Fitting a nanobody to a helical patch on a stress-response A/B barrel protein

The chemical problem here is gripping a mostly helical surface where short hydrophobic side chains sit among a few charged ones. A binder has to cover the greasy parts without stranding polar groups away from water. The target is a stress-response A/B barrel domain-containing protein, and the binder is a nanobody. All the structures and binding changes here come from computation, not measurement.

Target: MILHCVWIRFKATLRPEERAAIYAALAALRDVIPGMVSVSCGPNVSPEGLQGGFLDGFVVTFENADARDRYLVHPDHVAVGKRIVTAAEGGVSGLLVFDLAT

Starting nanobody: QVQLQESGGGLVQAGGSLKLSCTASGLLSIFPYTGWFRQIARKKREFVASIFSYEDKTNYLDSVKGRFIISRDDAKNTLYLQMNSLKPEDTAVYYCAATVNLRAGDRAERYKYWGQGTQVTVSS

Predicted complex (target, then binder):
């Protein structure tokens, strides 16, 4: 399995409604992109003070690396990815991505 | 898998123009980075131009800025490089490239998919 972890520094001006809409659009991808085992989205609730400014994020679990690769180039994911980059502080600089193989 | 194929190279006199084309076997528009690189003899591939579709940004090698124009026609699934005011130092094999890497920029090692190249020769 691949855990595709994306940590996000959203723009301070991003409305909570827009953040929720982005997460809803991401979760809806599971209905149309094969090989997405699960999608979890939400705030970073760590109490240890090690967030590094990444206060939001999501995890997509994939069956394998091939499923992750097909997701990355799927048009519906590309549309959501553009929304995320636009909403992130500093664009791509506001994203931290970690793909854990299990 | 995506396969890329360049065309439009050839011999041209200094000051002339050429338009390179790159077609893809899959949708080219889904790649965050698409671009052109060039290679002289056995030197490393040099960045020429790129499109970052997530922020609608183009970028150019300083020495070609104002002379070269990168563009993409999504209906034809084709990436272009319009090369104007060509100089002998523009002589190279030109490659199109694409990647899912959102930080690829001008770094050839970050591009996963490559065409076979098309020769551009600018005579003095």
């Amino acid at each position: 399995m691949i855990l595709h972890c994306v940590w996000i520094r959203f723009k301070a001006t991003l409305r909570p409604e827009e953040r929720a809409a982005i997460y809803a659009a991401l979760a809806a991808l599971r209905d149309v992109i094969p090989g997405m085992v699960s999608v979890s989205c939400g705030p970073n609730v760590s109490p240890e003070g090690l967030q590094g400014g990444f206060l939001d994020g999501f995890v997509v679990t994939f069956e394998n690396a091939d499923a992750r690769d097909r997701y990355l180039v799927h048009p519906d994911h590309v549309a959501v990815g553009k929304r995320i980059v636009t909403a992130a502080e500093g664009g791509v600089s506001g994203l931290l991505v970690f793909d854990l193989a299990t | 898998q995506v396969q890329l194929q360049e065309s439009g190279g050839g011999l041209v006199q200094a000051g002339g123009s050429l338009k390179l084309s790159c077609t893809a076997s899959g949708l080219l528009s889904i790649f965050p980075y698409t671009g052109w690189f060039r290679q002289i003899a056995r030197k490393k591939r040099e960045f020429v131009a790129s499109i970052f579709s997530y922020e609608d940004k183009t970028n150019y090698l300083d020495s070609v800025k104002g002379r070269f124009i990168i563009s993409r026609d999504d209906a034809k699934n084709t990436l272009y490089l319009q090369m104007n005011s060509l100089k002998p130092e523009d002589t190279a094999v030109y490659y199109c490239a694409a990647t899912v890497n959102l930080r690829a920029g001008d770094r050839a090692e970050r591009y996963k998919y490559w065409g076979q190249g098309t020769q551009v020769t600018v005579s003095s």

Numbering is sequential along each chain and follows no antibody scheme. Every swap is in the binder, and each candidate is built on and compared with the best design so far, which I call the reference.

We begin with p.Ser53Gly in CDR2, where the serine only grazes target Lys82. The binder with this swap is predicted to match the reference, which stays as it is. Glycine makes the same glancing contact, so the serine side chain probably adds little.

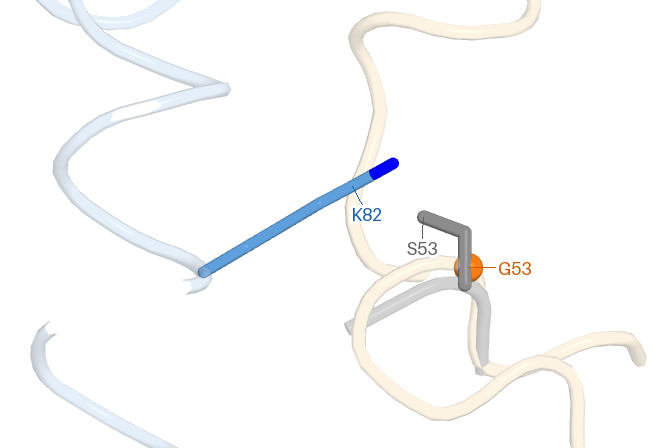
The p.Ser53Gly swap near target Lys82, with the old side chain in gray, the new one in orange and target residues in blue. These views use one predicted model apiece and draw its polar contacts as dashes; the text goes by what most predictions agree on, which may be fewer bonds.

Next is p.Ser29Pro in CDR1, where the serine has no stable contact with the target. According to the prediction, this variant binds far better and becomes the reference. Pro29 and binder Phe31 now rest on target Val73, while binder Ile30 trades its packing there for a backbone-to-backbone hydrogen bond. Binder Asp56 gains a salt bridge to target Lys82, and binder Arg103 eases off target Val92. Proline restricts the backbone, so it may hold CDR1 in a shape that suits the helix.

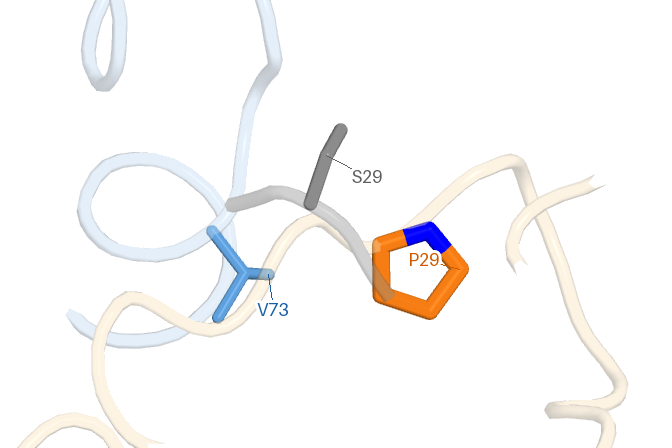
The p.Ser29Pro swap at target Val73, with the old binder laid onto the new pose.

In p.Tyr54Lys/p.Arg103Thr/p.Lys112Ser, the CDR2 tyrosine starts out lying across target Val78, Gly81, Lys82 and Val85. In CDR3, Arg103 brushes target Val92 and Ser93, and Lys112 brushes target Asp69. Predicted binding deteriorates sharply, and no reliable pose emerges. I suspect the loss of the ring, but the swaps can't be separated here.

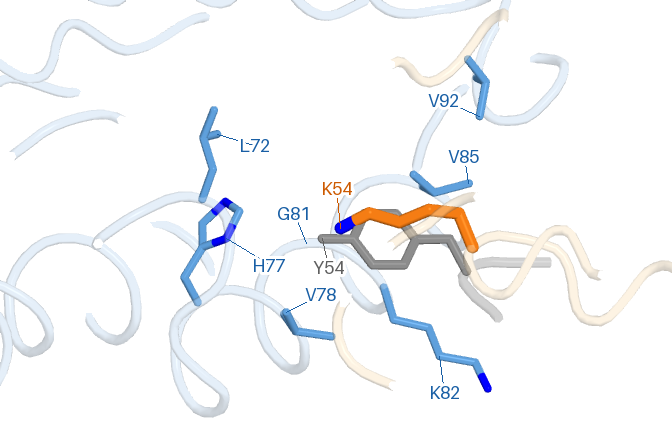
The p.Tyr54Lys swap with nearby target residues, including Val78, Gly81, Lys82 and Val85.

Take p.Ile30Leu/p.Ser53Arg/p.Val100Leu. Besides its backbone bond, Ile30 touches target Pro75 and Val78; Ser53 grazes target Lys82, and Val100 in CDR3 sits against target Leu72. My read of the prediction: probably a loss in affinity. Both leucines keep the old contacts, and Arg53 skims target Val78 and Lys82. A positive charge beside that lysine could be unwelcome, though the contacts give no clear cause.

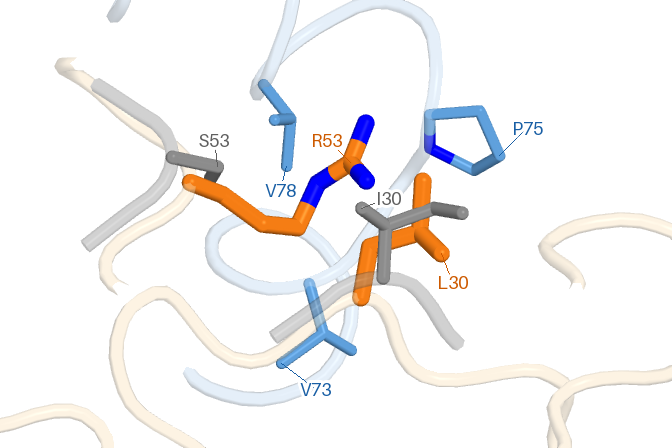
The p.Ile30Leu and p.Ser53Arg swaps, shown with target Val73, Pro75 and Val78.

With p.Pro29Gln/p.Ile30Tyr/p.Tyr54Asn, the residues replaced are the CDR1 pair on target Val73, Pro75 and Val78, and the ring spanning target Val78 to Val85. The modelled hold on the target loosens drastically. There is no trustworthy pose to inspect, and disturbing both loops at once may simply remove too much support.

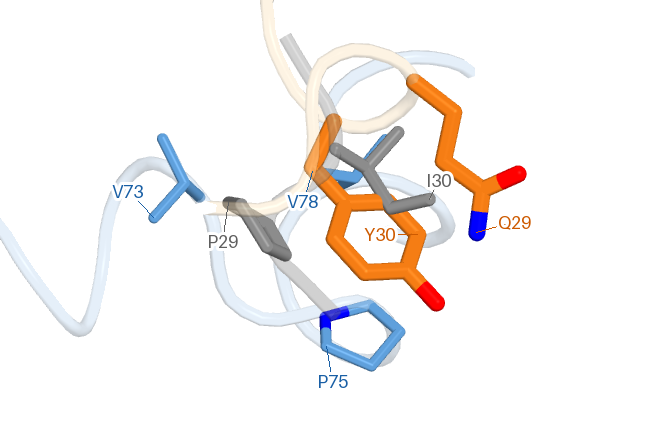
The p.Ile30Tyr and p.Pro29Gln swaps, shown with target Val73, Pro75 and Val78.

Then comes p.Ile30Val/p.Asp56Gln/p.Val100Ile. Ile30 meets target Val73, Pro75 and Val78, Asp56 pairs with target Lys82, and Val100 touches target Leu72. This binder is predicted to underperform the reference. Val30 and Ile100 preserve their contacts, but neutral Gln56 hardly reaches the lysine. The missing salt bridge is a plausible cause, although it isn't tested alone.

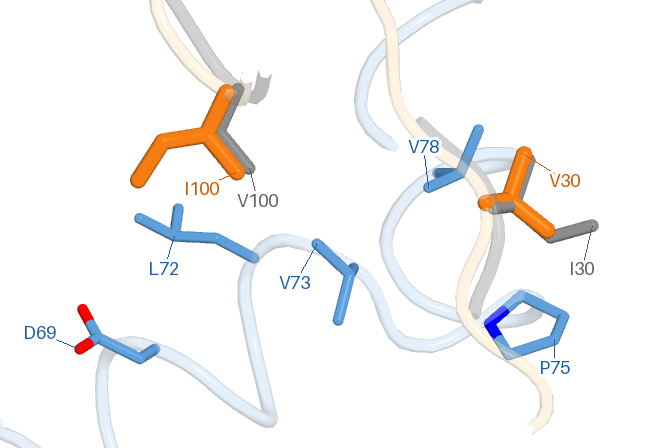
The p.Ile30Val and p.Val100Ile swaps among target Asp69, Leu72, Val73, Pro75 and Val78.

The single swap p.Tyr54Ile replaces the ring over target Val78, Gly81, Lys82 and Val85. By the prediction, this variant binds far worse than the reference, and its placement is uncertain. Hydrophobicity alone seems insufficient. Glycine leaves a shallow space on a helix, which a flat ring can probably cover better than a branched chain.

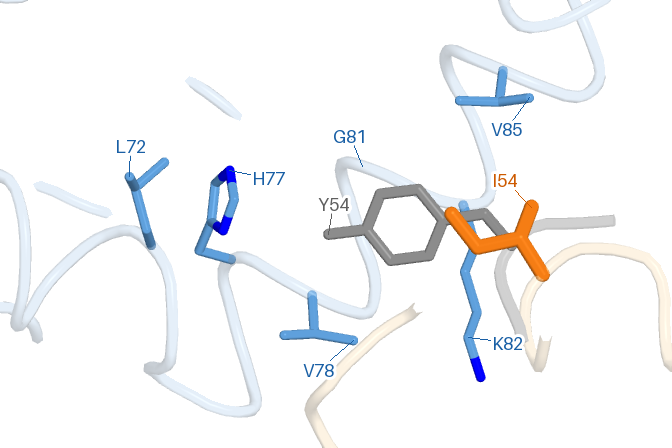
The p.Tyr54Ile swap with nearby target residues, including Val78, Gly81, Lys82 and Val85.

Back in CDR1, p.Ile30Thr changes the residue that bonds to target Val73 and leans on Pro75 and Val78. Computed binding remains comparable, so Ile30 stays. Threonine keeps the backbone bond and the Val78 contact but lets go of Pro75, while binder Arg103 settles onto target Val92. A smaller side chain with the same branching apparently suffices.

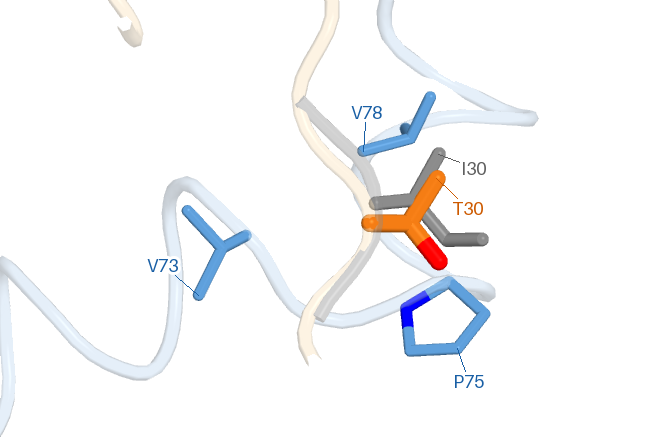
The p.Ile30Thr swap beside target Val73, Pro75 and Val78.

Next door, p.Phe31Ser replaces a ring that rests on target Val73. Going by the model, this is probably a loss in affinity. Serine scarcely reaches the valine, and binder Ile30 loses target Val78 too. The ring likely both covers Val73 and helps position its neighbor.

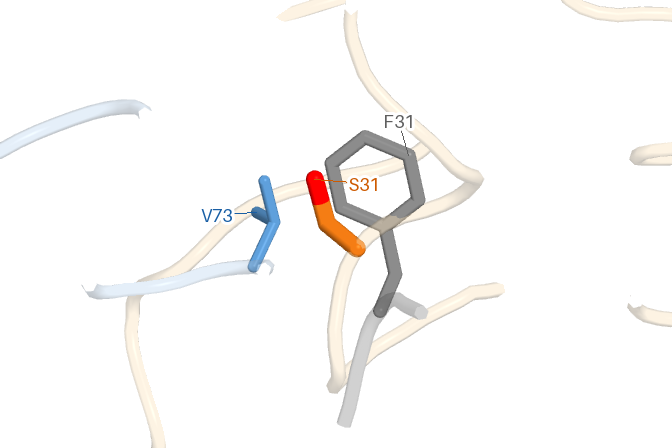
The p.Phe31Ser swap beside target Val73.

In CDR2, p.Phe52Val changes a ring that lies against target Val92. The predicted hold loosens a great deal. Val52 makes no lasting contact, and binder Glu55 comes against Val92 instead. Valine is presumably too short, and a glutamate is a poor substitute on a hydrophobic spot.

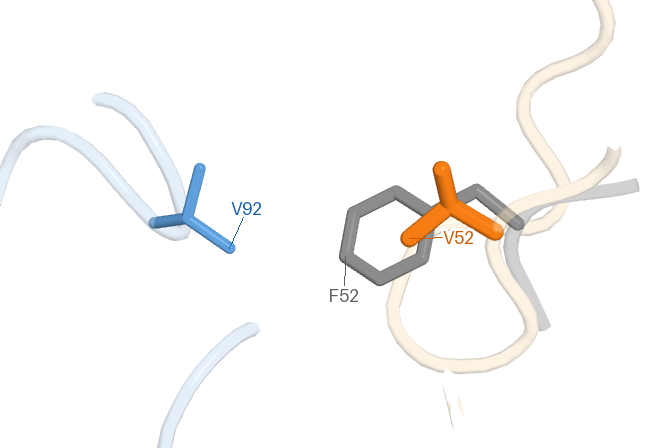
The p.Phe52Val swap near target Val92.

With p.Tyr54Gln we return to the tyrosine covering target Val78, Gly81, Lys82 and Val85. This binder is predicted to fall far short of the reference, with no dependable pose. Neither a polar chain nor isoleucine stands in for tyrosine, which points to the broad aromatic face as the useful feature.

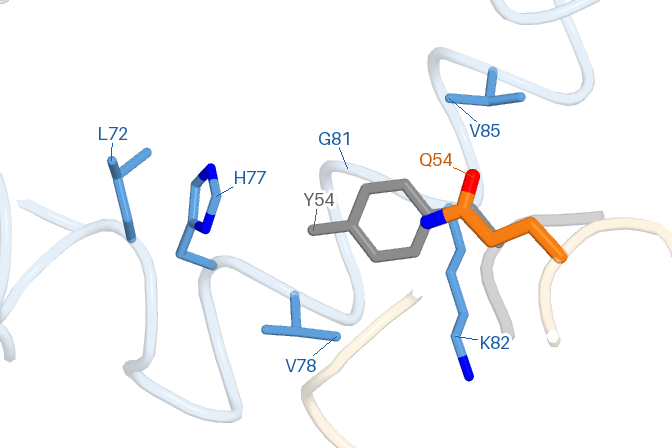
The p.Tyr54Gln swap with nearby target residues, including Val78, Gly81, Lys82 and Val85.

In CDR3, p.Lys112Arg replaces a lysine that just brushes target Asp69. According to the prediction, the variant binds about as well as the reference, so the lysine stays. Arginine does form a salt bridge with Asp69, and binder Arg103 gains contact with target Val92. The new ion pair may only repay the cost of shedding water.

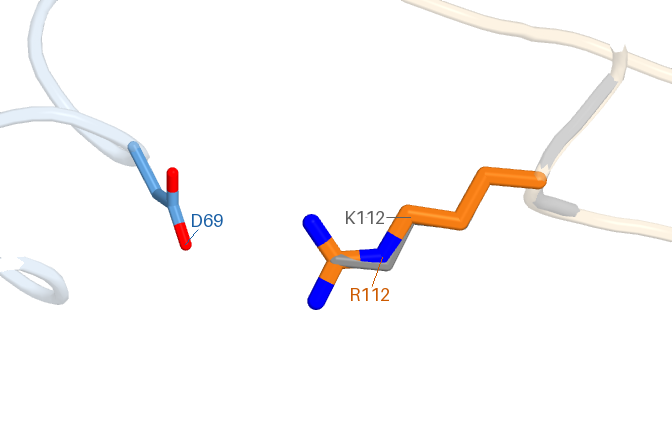
The p.Lys112Arg swap beside target Asp69.

Now consider p.Pro29Tyr/p.Ile30Leu/p.Arg103Trp. Pro29 sits on target Val73, Ile30 bonds to that residue's backbone and touches Pro75 and Val78, and Arg103 skims target Val92 and Ser93. Modelled binding deteriorates. Trp103 lies against Val92 and Ser93, but Tyr29 finds no steady partner. Leu30 touches Val73, Pro75 and Val78 without the backbone bond, and the Asp56 salt bridge goes. This largely undoes what arrived with proline, consistent with its shaping the loop.

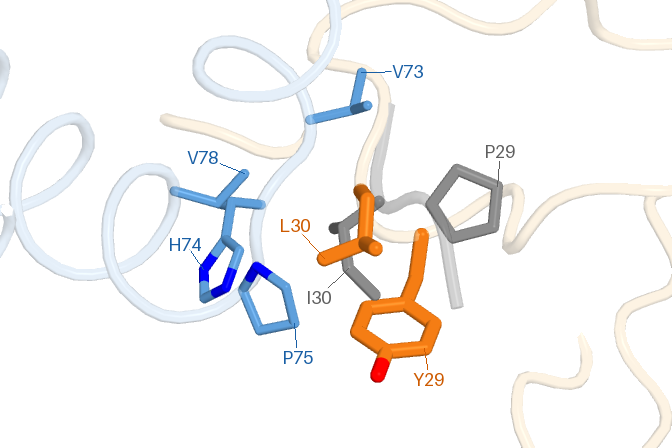
The p.Ile30Leu and p.Pro29Tyr swaps, shown with target Val73, His74, Pro75 and Val78.

In p.Ile30Thr/p.Phe31Tyr/p.Asp106Thr, Ile30 starts with those same contacts, Phe31 rests on target Val73, and Asp106 in CDR3 has no regular partner. My read of the prediction: probably a gain in affinity, and all three swaps enter the reference. Thr30 hydrogen-bonds to the Val73 backbone and touches Val73, Pro75 and Val78. Tyr31 stays on Val73, Thr106 remains unengaged, and binder Arg103 meets target Val92.

The gain comes despite losing binder Pro29's contact with target Val73, binder Glu55's with target Val85, and the Asp56 salt bridge. Since p.Ile30Thr alone was neutral, the other swaps or the combination presumably matter, but I can't credit any one.

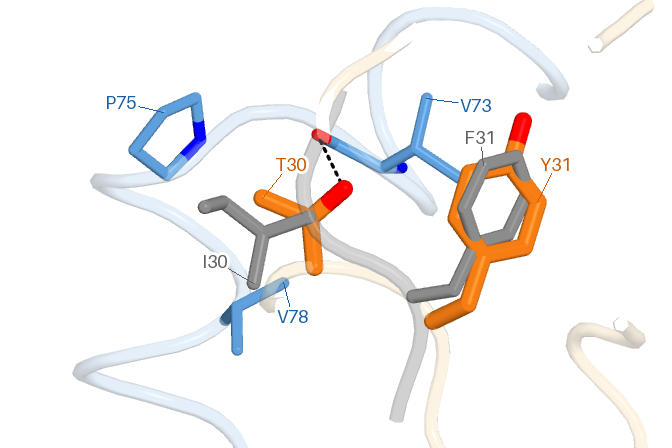
The p.Ile30Thr and p.Phe31Tyr swaps beside target Val73, Pro75 and Val78.

With p.Ser53Pro, we again change the serine that grazes target Lys82. The computed hold loosens greatly. Proline still grazes the lysine, and binder Glu55 even gains a hydrogen bond to the target Val92 backbone, so the contacts don't explain it. As glycine was tolerated, proline may force an awkward backbone shape between Phe52 and Tyr54.

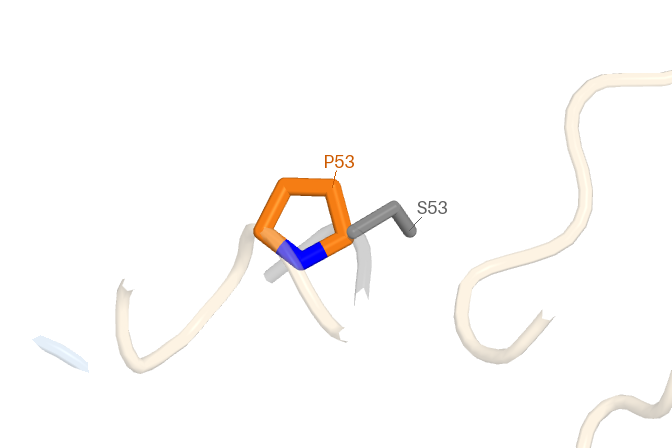
The p.Ser53Pro swap, with no target residue close enough to be drawn.

In CDR1, p.Pro32Ala replaces a proline with no consistent target contact. This binder is predicted to outbind the reference and takes its place. Alanine has no steady contact either, so the effect is probably indirect, perhaps letting the loop settle more comfortably.

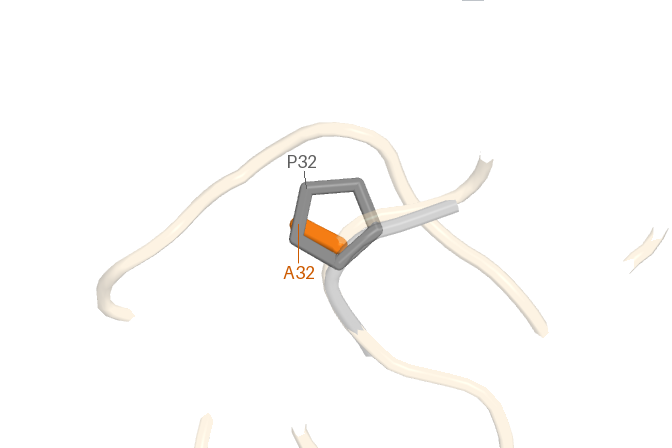
The p.Pro32Ala swap, with no target residue close enough to be drawn.

The p.Thr30Ser swap removes a methyl from the residue that bonds to the target Val73 backbone and touches Val73, Pro75 and Val78. The prediction has this variant binding worse than the reference. Serine keeps the bond and the Val73 contact but loses Pro75 and Val78, while binder Val100 picks up target Leu72. That methyl seems to supply useful hydrophobic cover.

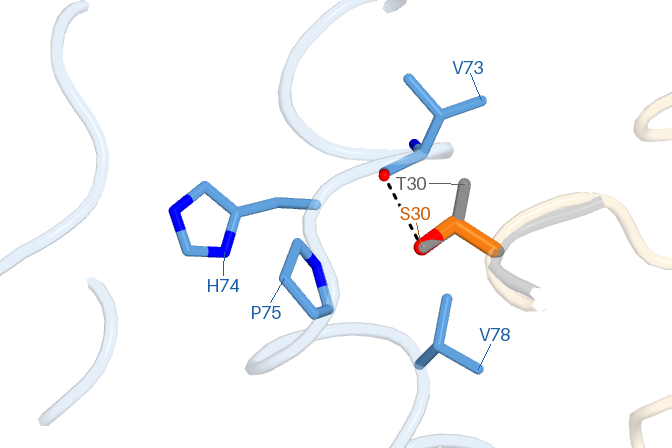
The p.Thr30Ser swap among target Val73, His74, Pro75 and Val78.

With p.Thr30Trp, the same threonine on target Val73, Pro75 and Val78 gives way to a large ring. Predicted binding deteriorates severely. Tryptophan touches the same residues without the hydrogen bond, while binder Leu27 loses target Pro75 and binder Tyr54 loses target Lys82. Its bulk probably pushes neighboring contacts apart.

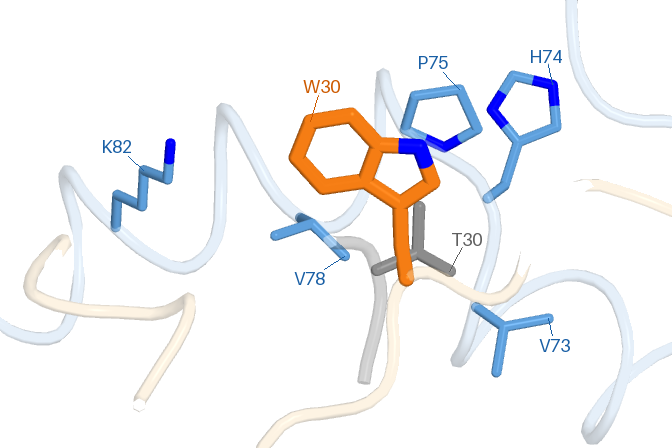
The p.Thr30Trp swap among target Val73, His74, Pro75, Val78 and Lys82.

In p.Thr30Ile/p.Tyr54Met/p.Leu102Trp, Thr30 starts as just described, Tyr54 covers target Gly81, Lys82 and Val85, and Leu102 in CDR3 touches target Val92. From the model, I read a probable large loss in affinity. Ile30 keeps the packing but not the hydrogen bond, Met54 rests only on target Val78, and Trp102 spreads over target Val85, Val92 and Leu95. The earlier single swaps make Tyr54 my main suspect, though the others may contribute.

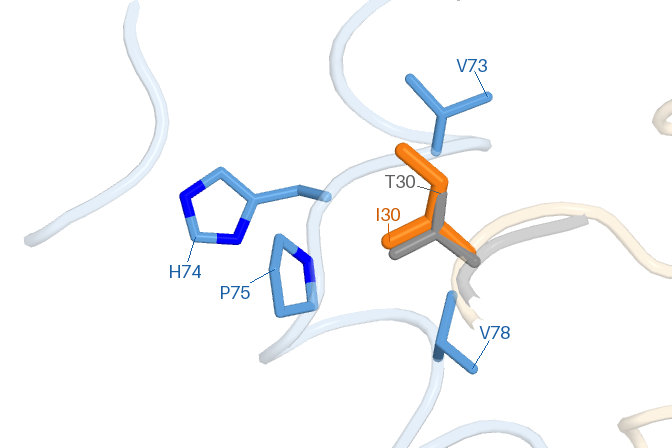
The p.Thr30Ile swap among target Val73, His74, Pro75 and Val78.

The best design overall carries p.Ser29Pro/p.Ile30Thr/p.Phe31Tyr/p.Pro32Ala/p.Asp106Thr. It is predicted to bind far better than the start, with a confidently modelled interface that again includes the Asp56 salt bridge.

Final nanobody: QVQLQESGGGLVQAGGSLKLSCTASGLLPTYAYTGWFRQIARKKREFVASIFSYEDKTNYLDSVKGRFIISRDDAKNTLYLQMNSLKPEDTAVYYCAATVNLRAGTRAERYKYWGQGTQVTVSS

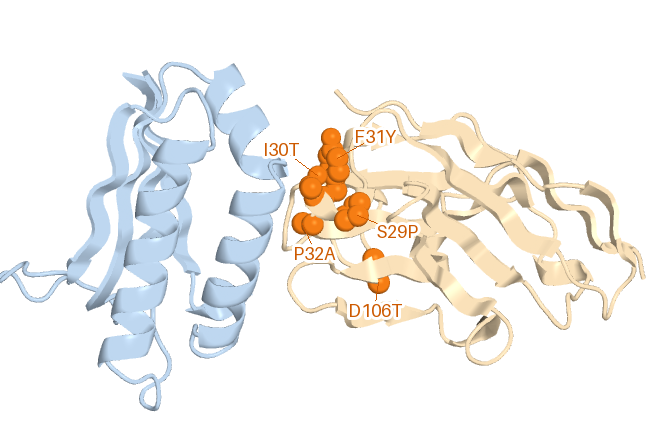
The whole final complex, with the target in pale blue, the binder in pale orange and the side chains that differ from the start as orange spheres.

For this target, the predictions favor aromatic rings at three binder positions: Tyr54 across target Gly81, Lys82 and Val85, Phe52 on target Val92, and tyrosine or phenylalanine at 31 on target Val73. Binder position 30 suits a compact, branched residue such as threonine that bonds to the Val73 backbone while covering Pro75 and Val78. Binder Leu27 adds contact with target Pro75, and binder Leu102 and Arg103 with target Val92. An acid at binder 56 complements target Lys82, though its own contribution is uncertain.

The predictions also favor proline at binder 29 and alanine at 32, probably for loop shape. They argue against proline at 53, against serine or tryptophan at 30, and against giving up any of the three rings. An extra salt bridge to target Asp69 brings no clear predicted benefit.